The starting design is a 91-residue minibinder, and its target is a ribbon-helix-helix domain-containing protein from Azospirillum.

Target: MAGRQGNKEGPVLVCRNVKVSGRRTSLRMEPYIWDSLKEICEREGLTLNDICTQIDQRRGEANLTASIRVFIVSYFRNAIGIRGFSEDGPSSILRKAMDDAIPPFD

Starting design: SEEEAEEEEFGRLQYAAAKAMRGLYLNREKVTERQRRLAGRAFRRLKAYLDAKDAVDRDPGNGRLFRRLKRRARRLRKILREVEAVVEALQ

A model of the two together, with the target as the first chain:
């Protein structure tokens, strides 16, 4: 039996297990996306599980990996506006990115 | 099928947007106010595209919604190419 090789393949997806809202979930995303999440976690002092859980709690019925990608876009867009200053006070890049990317249900 | 192609495009555009925006962030000290406005427009086009995708998902087979989705995908692709060009120039 010969394998099928007719599908054009994009970036390699890396599968990792993440505990999301108390449940083990298998996520398949590009290495660049995983690296971006790691950077965000380091900046925010959160674990990967924490970030994914916050996204999961806000996404409703939207696809989780799609929601993660949109969140990353929003995070870095908001971070561009920081002109070398450290974040302080009650608002943060994380909260604004969540609100912009995944509006709360009603 | 046309629906399968759009699903692959959906994943591809979101990945491209994430990569482009992170590229600007990594070079943020060189990003001008005009380029920040470009990033904002790109994000708004991403949101409009996502809204169109949600509408199609809720009413499959509605050709008008599907044409809107394709139009917004094209607009998003175009602006992401502009952002990518900025990132390349800043490196």
């Amino acid at each position: 039996m010969a394998g099928r090789q007719g599908n054009k393949e994009g970036p390699v997806l890396v599968c990792r297990n993440v505990k999301v809202s108390g449940r083990r979930t298998s996520l398949r995303m590009e290495p660049y996306i995983w690296d971006s999440l790691k950077e965000i976690c380091e900046r925010e002092g959160l674990t990967l599980n924490d970030i994914c859980t916050q996204i999961d709690q806000r996404r409703g019925e939207a696809n989780l990996t799609a929601s993660i990608r949109v969140f990353i876009v929003s995070y870095f867009r908001n971070a561009i506006g920081i002109r070398g200053f450290s974040e302080d006070g009650p608002s943060s890049i994380l909260r604004k990115a969540m609100d912009d990317a995944i509006p709360p249900f009603d | 099928s046309e629906e399968e192609a759009e699903e692959e495009e959906f994943g591809r555009l979101q990945y491209a947007a994430a990569k482009a925006m992170r590229g600007l962030y990594l070079n943020r000290e060189k990003v001008t106010e005009r380029q920040r406005r470009l990033a904002g427009r790109a994000f708004r086009r991403l949101k409009a595209y996502l809204d169109a995708k949600d509408a199609v998902d809720r009413d499959p087979g509605n050709g008008r919604l599907f044409r809107r989705l394709k139009r917004r995908a094209r607009r998003l692709r175009k602006i992401l190419r502009e952002v990518e060009a900025v990132v390349e120039a800043l490196q």

Two binder helices lie against a mostly helical surface. On the first, Tyr15 and Lys19 meet target Tyr32, Met21 covers target Val73 and Phe76, Arg22 pairs with target Glu39, and Tyr25 reaches target Arg43. On the second, Phe43 and Leu46 also rest against target Val73.

All structures and binding changes here come from calculation, with nothing measured. Each variant is built on the current lead, initially the starting design. Swaps are always in the binder, and the partners a binder residue touches are always the target's.

What follows from R22E and L26V? In the first helix, Arg22 forms a salt bridge with Glu39 and a hydrogen bond with Tyr32, while Leu26 grazes Glu39.

Prediction: The calculation disfavors this variant. Glu22 hydrogen-bonds to Tyr32 and Ser36 but puts a negative charge beside Glu39, and Val26 has no lasting contact. Trading attraction for repulsion is the likely cost.

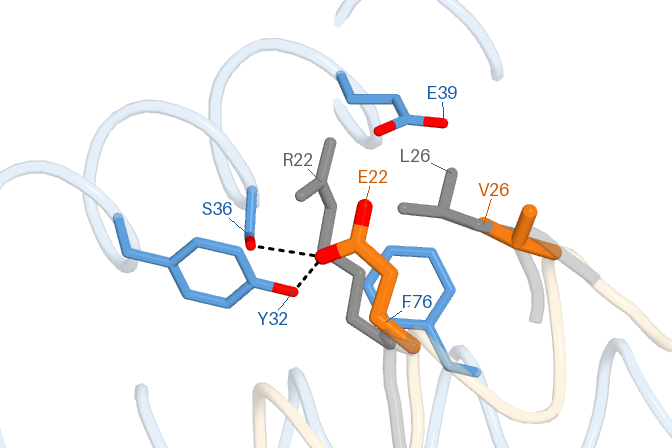
R22E and L26V near target Tyr32 and Glu39, with old side chains gray, new ones orange and target residues blue. These views use one predicted model apiece and draw its polar contacts as dashes; the text counts only contacts that most of the models share.

How do L24A, R28P and A39K fare together? Leu24 rests on Ile80, Arg28 sits near the similarly charged Arg43, and Ala39, in the second helix, brushes Arg77 and Ile80.

Prediction: They are strongly disfavored, and no reliable bound arrangement emerges. Lost hydrophobic contact, a helix disrupted by proline, or lysine crowding target Arg77 could each be responsible.

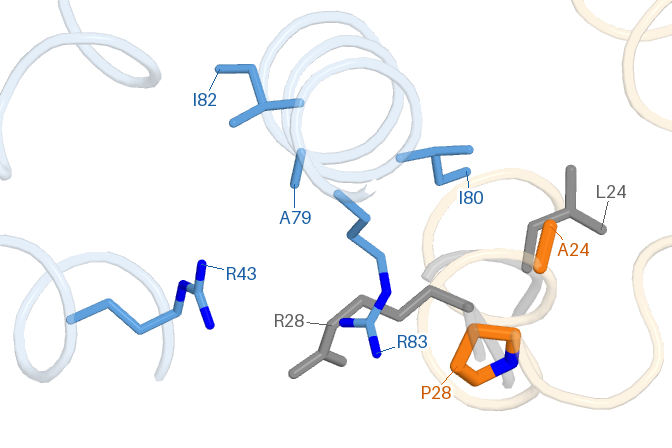
R28P and L24A beside target Arg43 and Ile80.

What about Q14A with R36D? Gln14, in the first helix, lies against Ala66 and Arg69. Arg36, in the second, touches Ile80 and hydrogen-bonds to its backbone.

Prediction: The pair is favored and becomes the current lead. Ala14 still touches Arg69, while Asp36 makes a salt bridge and a backbone hydrogen bond with Arg77. Binder Ala18 and Ala39 now settle against Ile72 and Arg77, respectively. A smaller residue at 14 may let the helix seat better, though the two swaps cannot be credited separately.

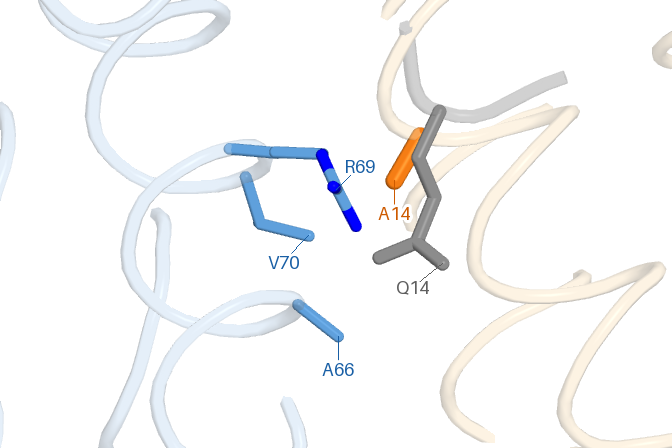
Q14A with target Ala66, Arg69 and Val70.

What happens with A18R and R28G in the first helix? Ala18 touches Ile72, and Arg28 remains near Arg43.

Prediction: The calculation strongly disfavors the pair and cannot place the binder with confidence. Arginine is probably too long and polar for the space by target Ile72, although glycine could also loosen the end of the helix.

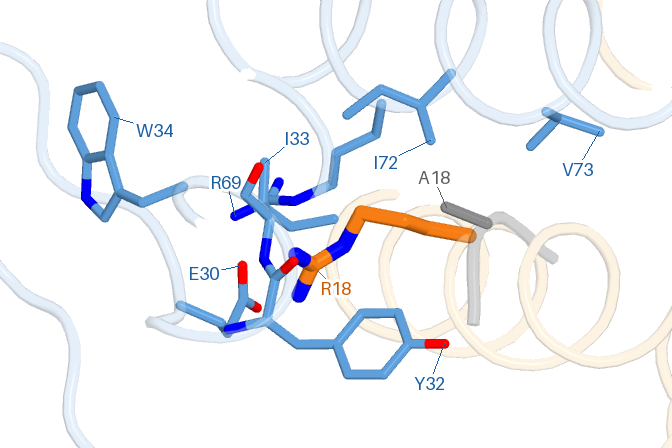
A18R, laid onto the current lead's pose, among target Tyr32, Ile33, Ile72 and Val73.

How does a variant with Y15R, M21Y and G40D compare? Tyr15 contacts Pro11, Glu30 and Ile33; Met21 covers Val73, Phe76 and Arg77; Gly40 just reaches Arg77.

Prediction: It is disfavored, despite new salt bridges from Arg15 to Glu30 and from Asp40 to Arg77. Arg15 also approaches the positive Arg69, Tyr21 misses Phe76, and binder Ala17 and Ala18 lose Val73 and Ile72. The added charge pairs seem not to repay the poorer hydrophobic fit.

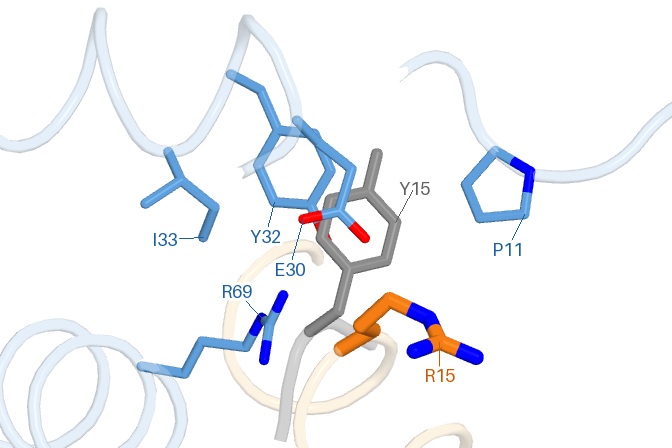
Y15R among target Glu30, Tyr32 and Arg69.

What do K19S and Y25I do? Lys19 leans on Tyr32, with a backbone hydrogen bond between them. Tyr25 hydrogen-bonds to Arg43 and lies against Phe76, Ala79 and Ile80.

Prediction: These swaps are predicted to be very harmful, leaving no dependable model of the complex. Isoleucine lacks tyrosine's ring and hydroxyl, and serine lacks lysine's reach, so either loss may matter.

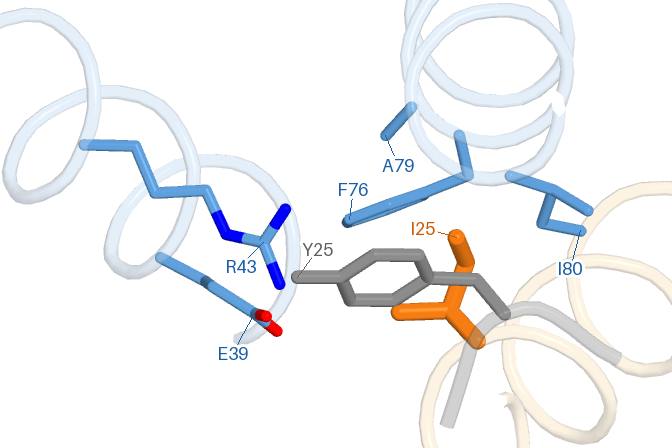
Y25I beside target Arg43, Phe76 and Ile80.

Where do E6L and G11R leave the design? Early in the first helix, Glu6 has no regular partner and Gly11 only skims Arg69.

Prediction: Favored by the calculation, both swaps join the current lead. Arg11 lies along Leu13 and Arg69 and forms a salt bridge with Glu30. Leu6 stays clear of the target, so filling the space at 11 is the likelier explanation, though it is not tested alone.

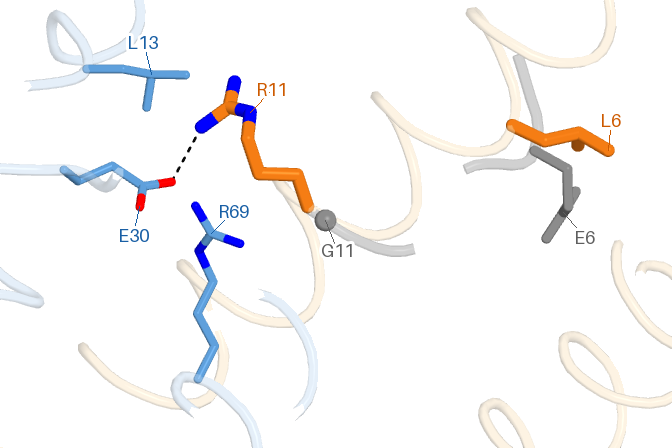
G11R and E6L with target Leu13, Glu30 and Arg69.

What if R11Y replaces that arginine, with its bridge to Glu30, while A18V enlarges the residue facing Ile72?

Prediction: The result is essentially unchanged, and the current lead stays. Tyr11 hydrogen-bonds to Asn63 and touches Ala66 and Arg69. Val18 nestles among Tyr32, Ile33, Arg69, Ile72 and Val73. Position 18 apparently has room for a modest hydrophobic group, and the new contacts may offset the missing bridge.

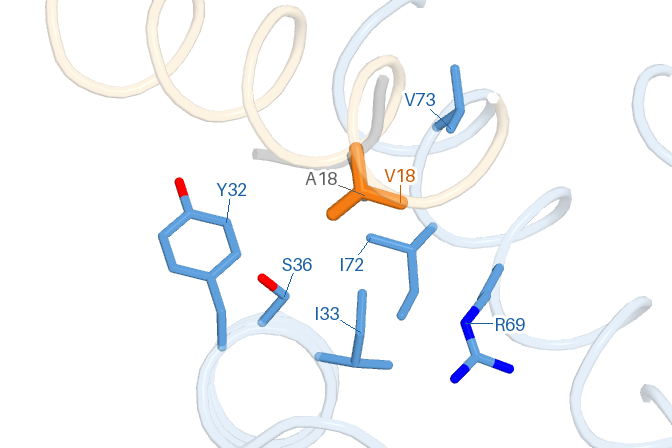
A18V among target Tyr32, Ile33, Ile72 and Val73.

How does the design respond to L24M and D36G? Leu24 sits on Ile80, and Asp36 pairs with Arg77.

Prediction: The swaps are predicted to be harmless, but are not kept. Met24 preserves the hydrophobic contact with Ile80, whereas Gly36 has no steady partner. This suggests that the salt bridge to target Arg77 is dispensable.

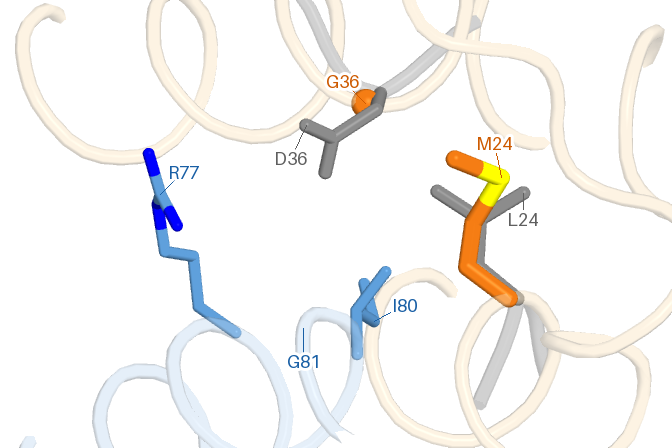
D36G and L24M near target Arg77, Ile80 and Gly81.

What comes of R22L, Y25H and G40L? Arg22 bonds to Glu39 and Tyr32, Tyr25 bonds to Arg43, and both touch Phe76. Gly40 grazes Arg77.

Prediction: This variant is heavily disfavored, and its placement is uncertain. Removing the polar links on either side of target Phe76 is a plausible cause, though added bulk at 40 cannot be excluded.

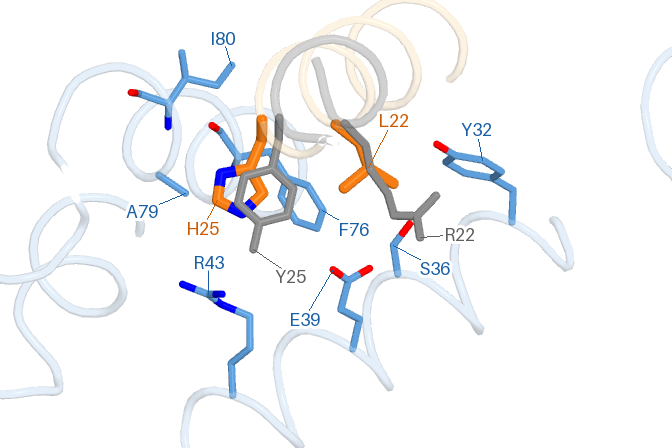
Y25H and R22L, laid onto the current lead's pose, near target Glu39, Arg43 and Phe76.

What is the effect of Y15V, D36R and L50A? Tyr15 touches Pro11, Glu30, Tyr32 and Ile33. In the second helix, Asp36 pairs with Arg77 and Leu50 meets Val70.

Prediction: The set is predicted to be helpful and becomes the current lead. Val15 keeps its predecessor's partners except Pro11. The restored Arg36 rests on Ile80 and hydrogen-bonds to the backbone of Gly81. Ala50 scarcely reaches Val70, which binder Phe43 now contacts. Smaller side chains may let the helices settle differently, but no single swap can claim the gain.

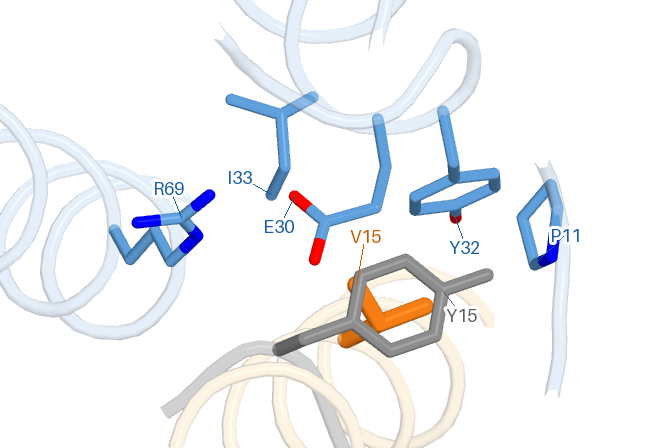
Y15V with target Pro11, Glu30, Tyr32 and Ile33.

What does the reversal V15Y do alongside E33G? Val15 contacts Glu30, Tyr32 and Ile33, while Glu33, in the second helix, brushes Ile82 and Arg83.

Prediction: The calculation has no clear preference, so Val15 and Glu33 stay. Tyr15 regains Pro11 but loses Ile33, Gly33 has no stable contact, and binder Arg11 loses its bridge to Glu30. Valine alone therefore seems unlikely to explain the preceding gain.

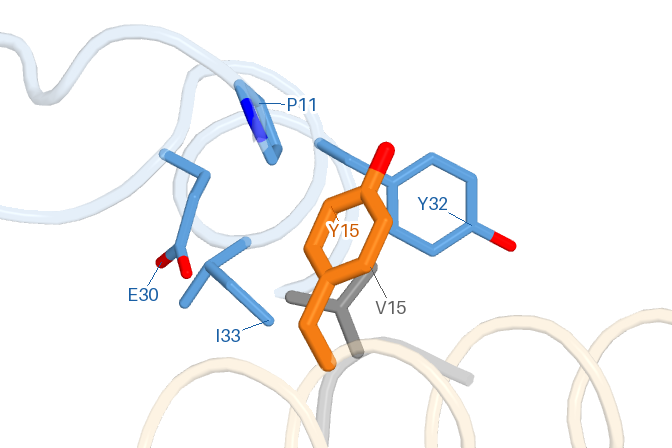
V15Y beside target Pro11, Glu30, Tyr32 and Ile33.

How do K19M and D54Q compare with the current lead? Lys19 leans on Tyr32, and Asp54 lightly touches the target loop from Glu61 to Asn63.

Prediction: They come out about even and are set aside. Met19 keeps Tyr32, and Gln54 reaches Ala62. A long side chain at 19 seems to serve with or without a charge.

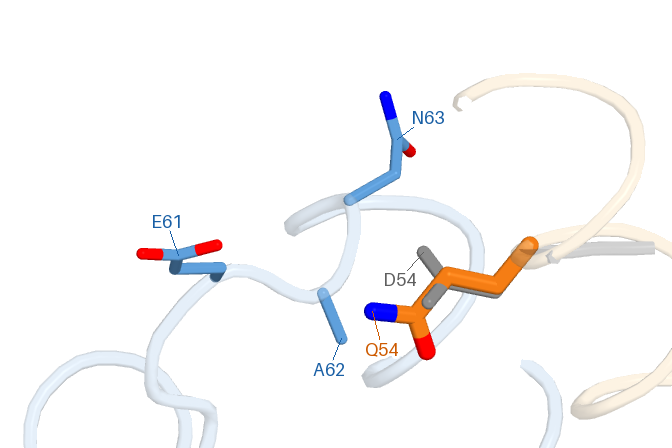
D54Q by target Glu61, Ala62 and Asn63.

What happens when A14Y and L46F add a ring to each helix? Ala14 touches Arg69, and Leu46 lies on Val70 and Val73.

Prediction: The variant is disfavored. Tyr14 hydrogen-bonds to Glu30 and Arg69, and Phe46 keeps both valines, but binder Met21 loses Val73. The extra bulk may shift neighboring residues enough to outweigh the new bonds.

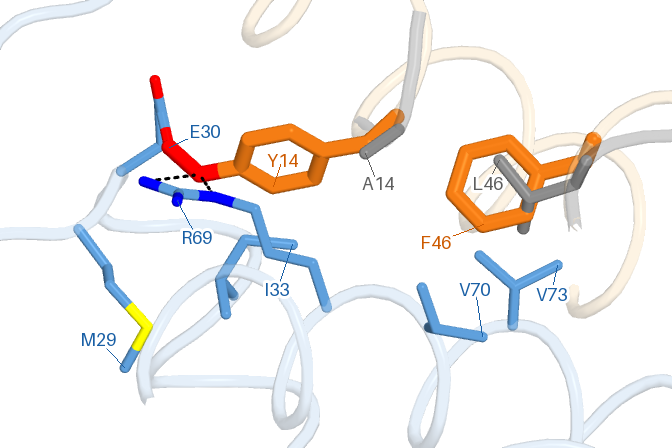
A14Y and L46F with target Glu30, Arg69, Val70 and Val73.

What about K19R with M21A, midway along the first helix? Lys19 meets Tyr32, and Met21 spans Val73, Phe76 and Arg77.

Prediction: Little changes in predicted binding, and the current lead stands. Arg19 retains Tyr32, while Ala21 touches only Val73. Binder Phe43 picks up Arg77, which may partly compensate for the missing methionine.

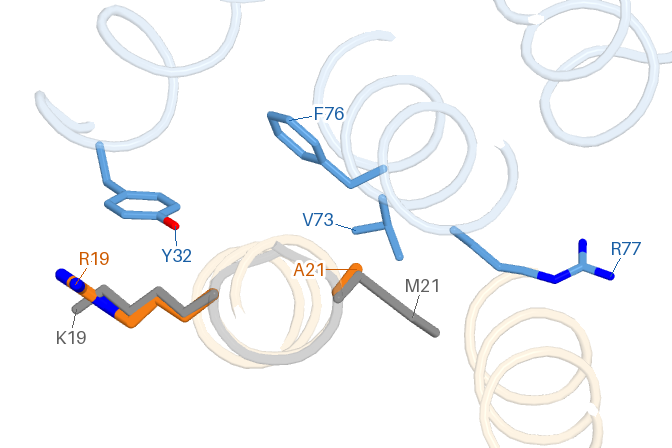
M21A and K19R near target Tyr32, Val73, Phe76 and Arg77.

How do E8H and R11W fare? Glu8 skims Glu9, while Arg11 pairs with Glu30 and lies against Leu13 and the like-charged Arg69.

Prediction: Neither favored nor disfavored, they are not carried forward. His8 reaches Pro11, and Trp11 covers Pro11, Leu13 and Arg69. A broad ring can apparently stand in for the charged side chain.

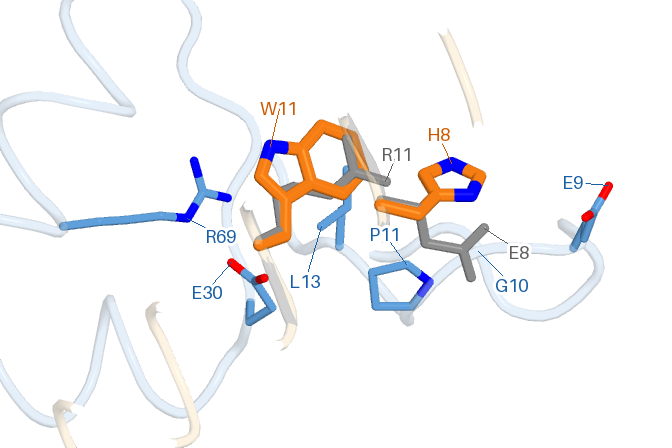
R11W and E8H with target Pro11, Leu13, Glu30 and Arg69.

What results from V31M, E33W and G40Y? Val31, in the loop between the two helices, rests on Ile80. Glu33 hardly reaches Ile82 and Arg83, and Gly40 brushes Arg77.

Prediction: The calculation finds the set harmless but no better, so the current lead remains. Met31 keeps Ile80, Tyr40 lies against Arg77, and Trp33 finds no lasting partner. These peripheral positions seem to have room to spare.

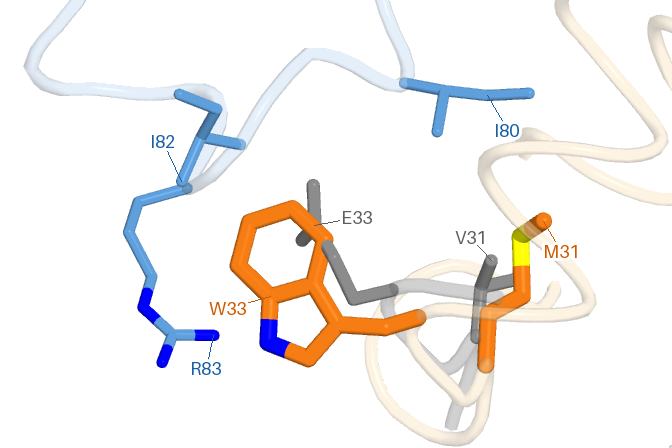
V31M and E33W near target Ile80, Ile82 and Arg83.

What do the acidic swaps R11D, R12E and E33D bring? Arg11 bridges to Glu30 and touches Leu13 and Arg69, Arg12 has no regular partner, and Glu33 grazes Ile82 and Arg83.

Prediction: The variant is roughly neutral and is not adopted. Asp11 forms a salt bridge with Arg69 but sits near the negative Glu30, while Glu12 and Asp33 make no steady contact. With opposite target charges nearby, either charge at 11 probably earns both an attraction and a repulsion.

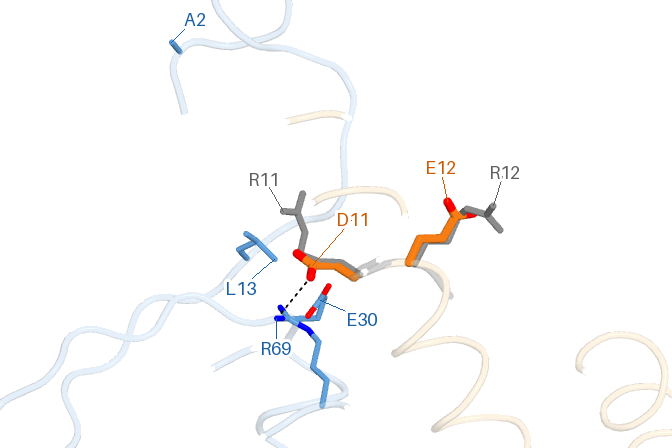
R11D and R12E with target Leu13, Glu30 and Arg69.

The best design overall carries E6L, G11R, Q14A, Y15V and L50A, with position 36 back at its original arginine. The calculation favors it strongly over the start and models its interface with confidence.

Final design: SEEEALEEEFRRLAVAAAKAMRGLYLNREKVTERQRRLAGRAFRRLKAYADAKDAVDRDPGNGRLFRRLKRRARRLRKILREVEAVVEALQ

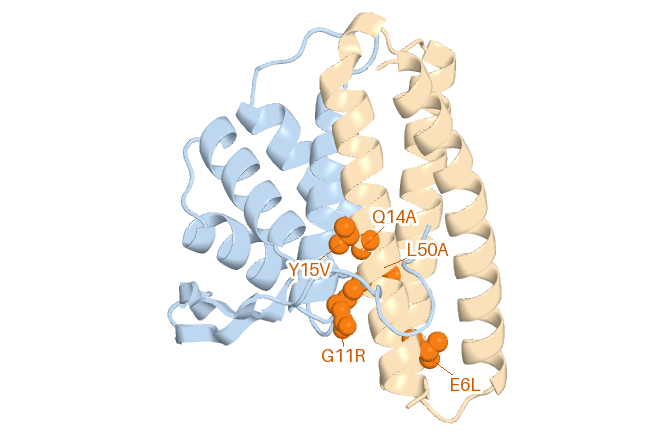
The whole final complex, with the target pale blue, the binder pale orange and side chains that differ from the start as orange spheres.

Against this target, the predictions favor hydrophobic cover flanked by matched polar groups, although grouped swaps make each positional preference an inference. Binder Phe43 and Leu46 cover target Val70 and Val73, and leucine or methionine at 24 suits target Ile80. Around target Phe76, the favored arrangement has binder Arg22 paired with Glu39 and binder Tyr25 hydrogen-bonded to Arg43. Every variant that alters either is disfavored.

Earlier in the first helix, the predictions favor alanine at 14, alanine or valine at 18, valine or tyrosine at 15, and a long side chain at 19 against target Tyr32. Position 11 accepts positive, negative or aromatic side chains that reach target Arg69. The calculations argue against an acid facing target Glu39, bulky residues at 14 or 18, and possibly proline or glycine at 28. They give little reason to add salt bridges or hydrogen bonds at the expense of a close hydrophobic fit.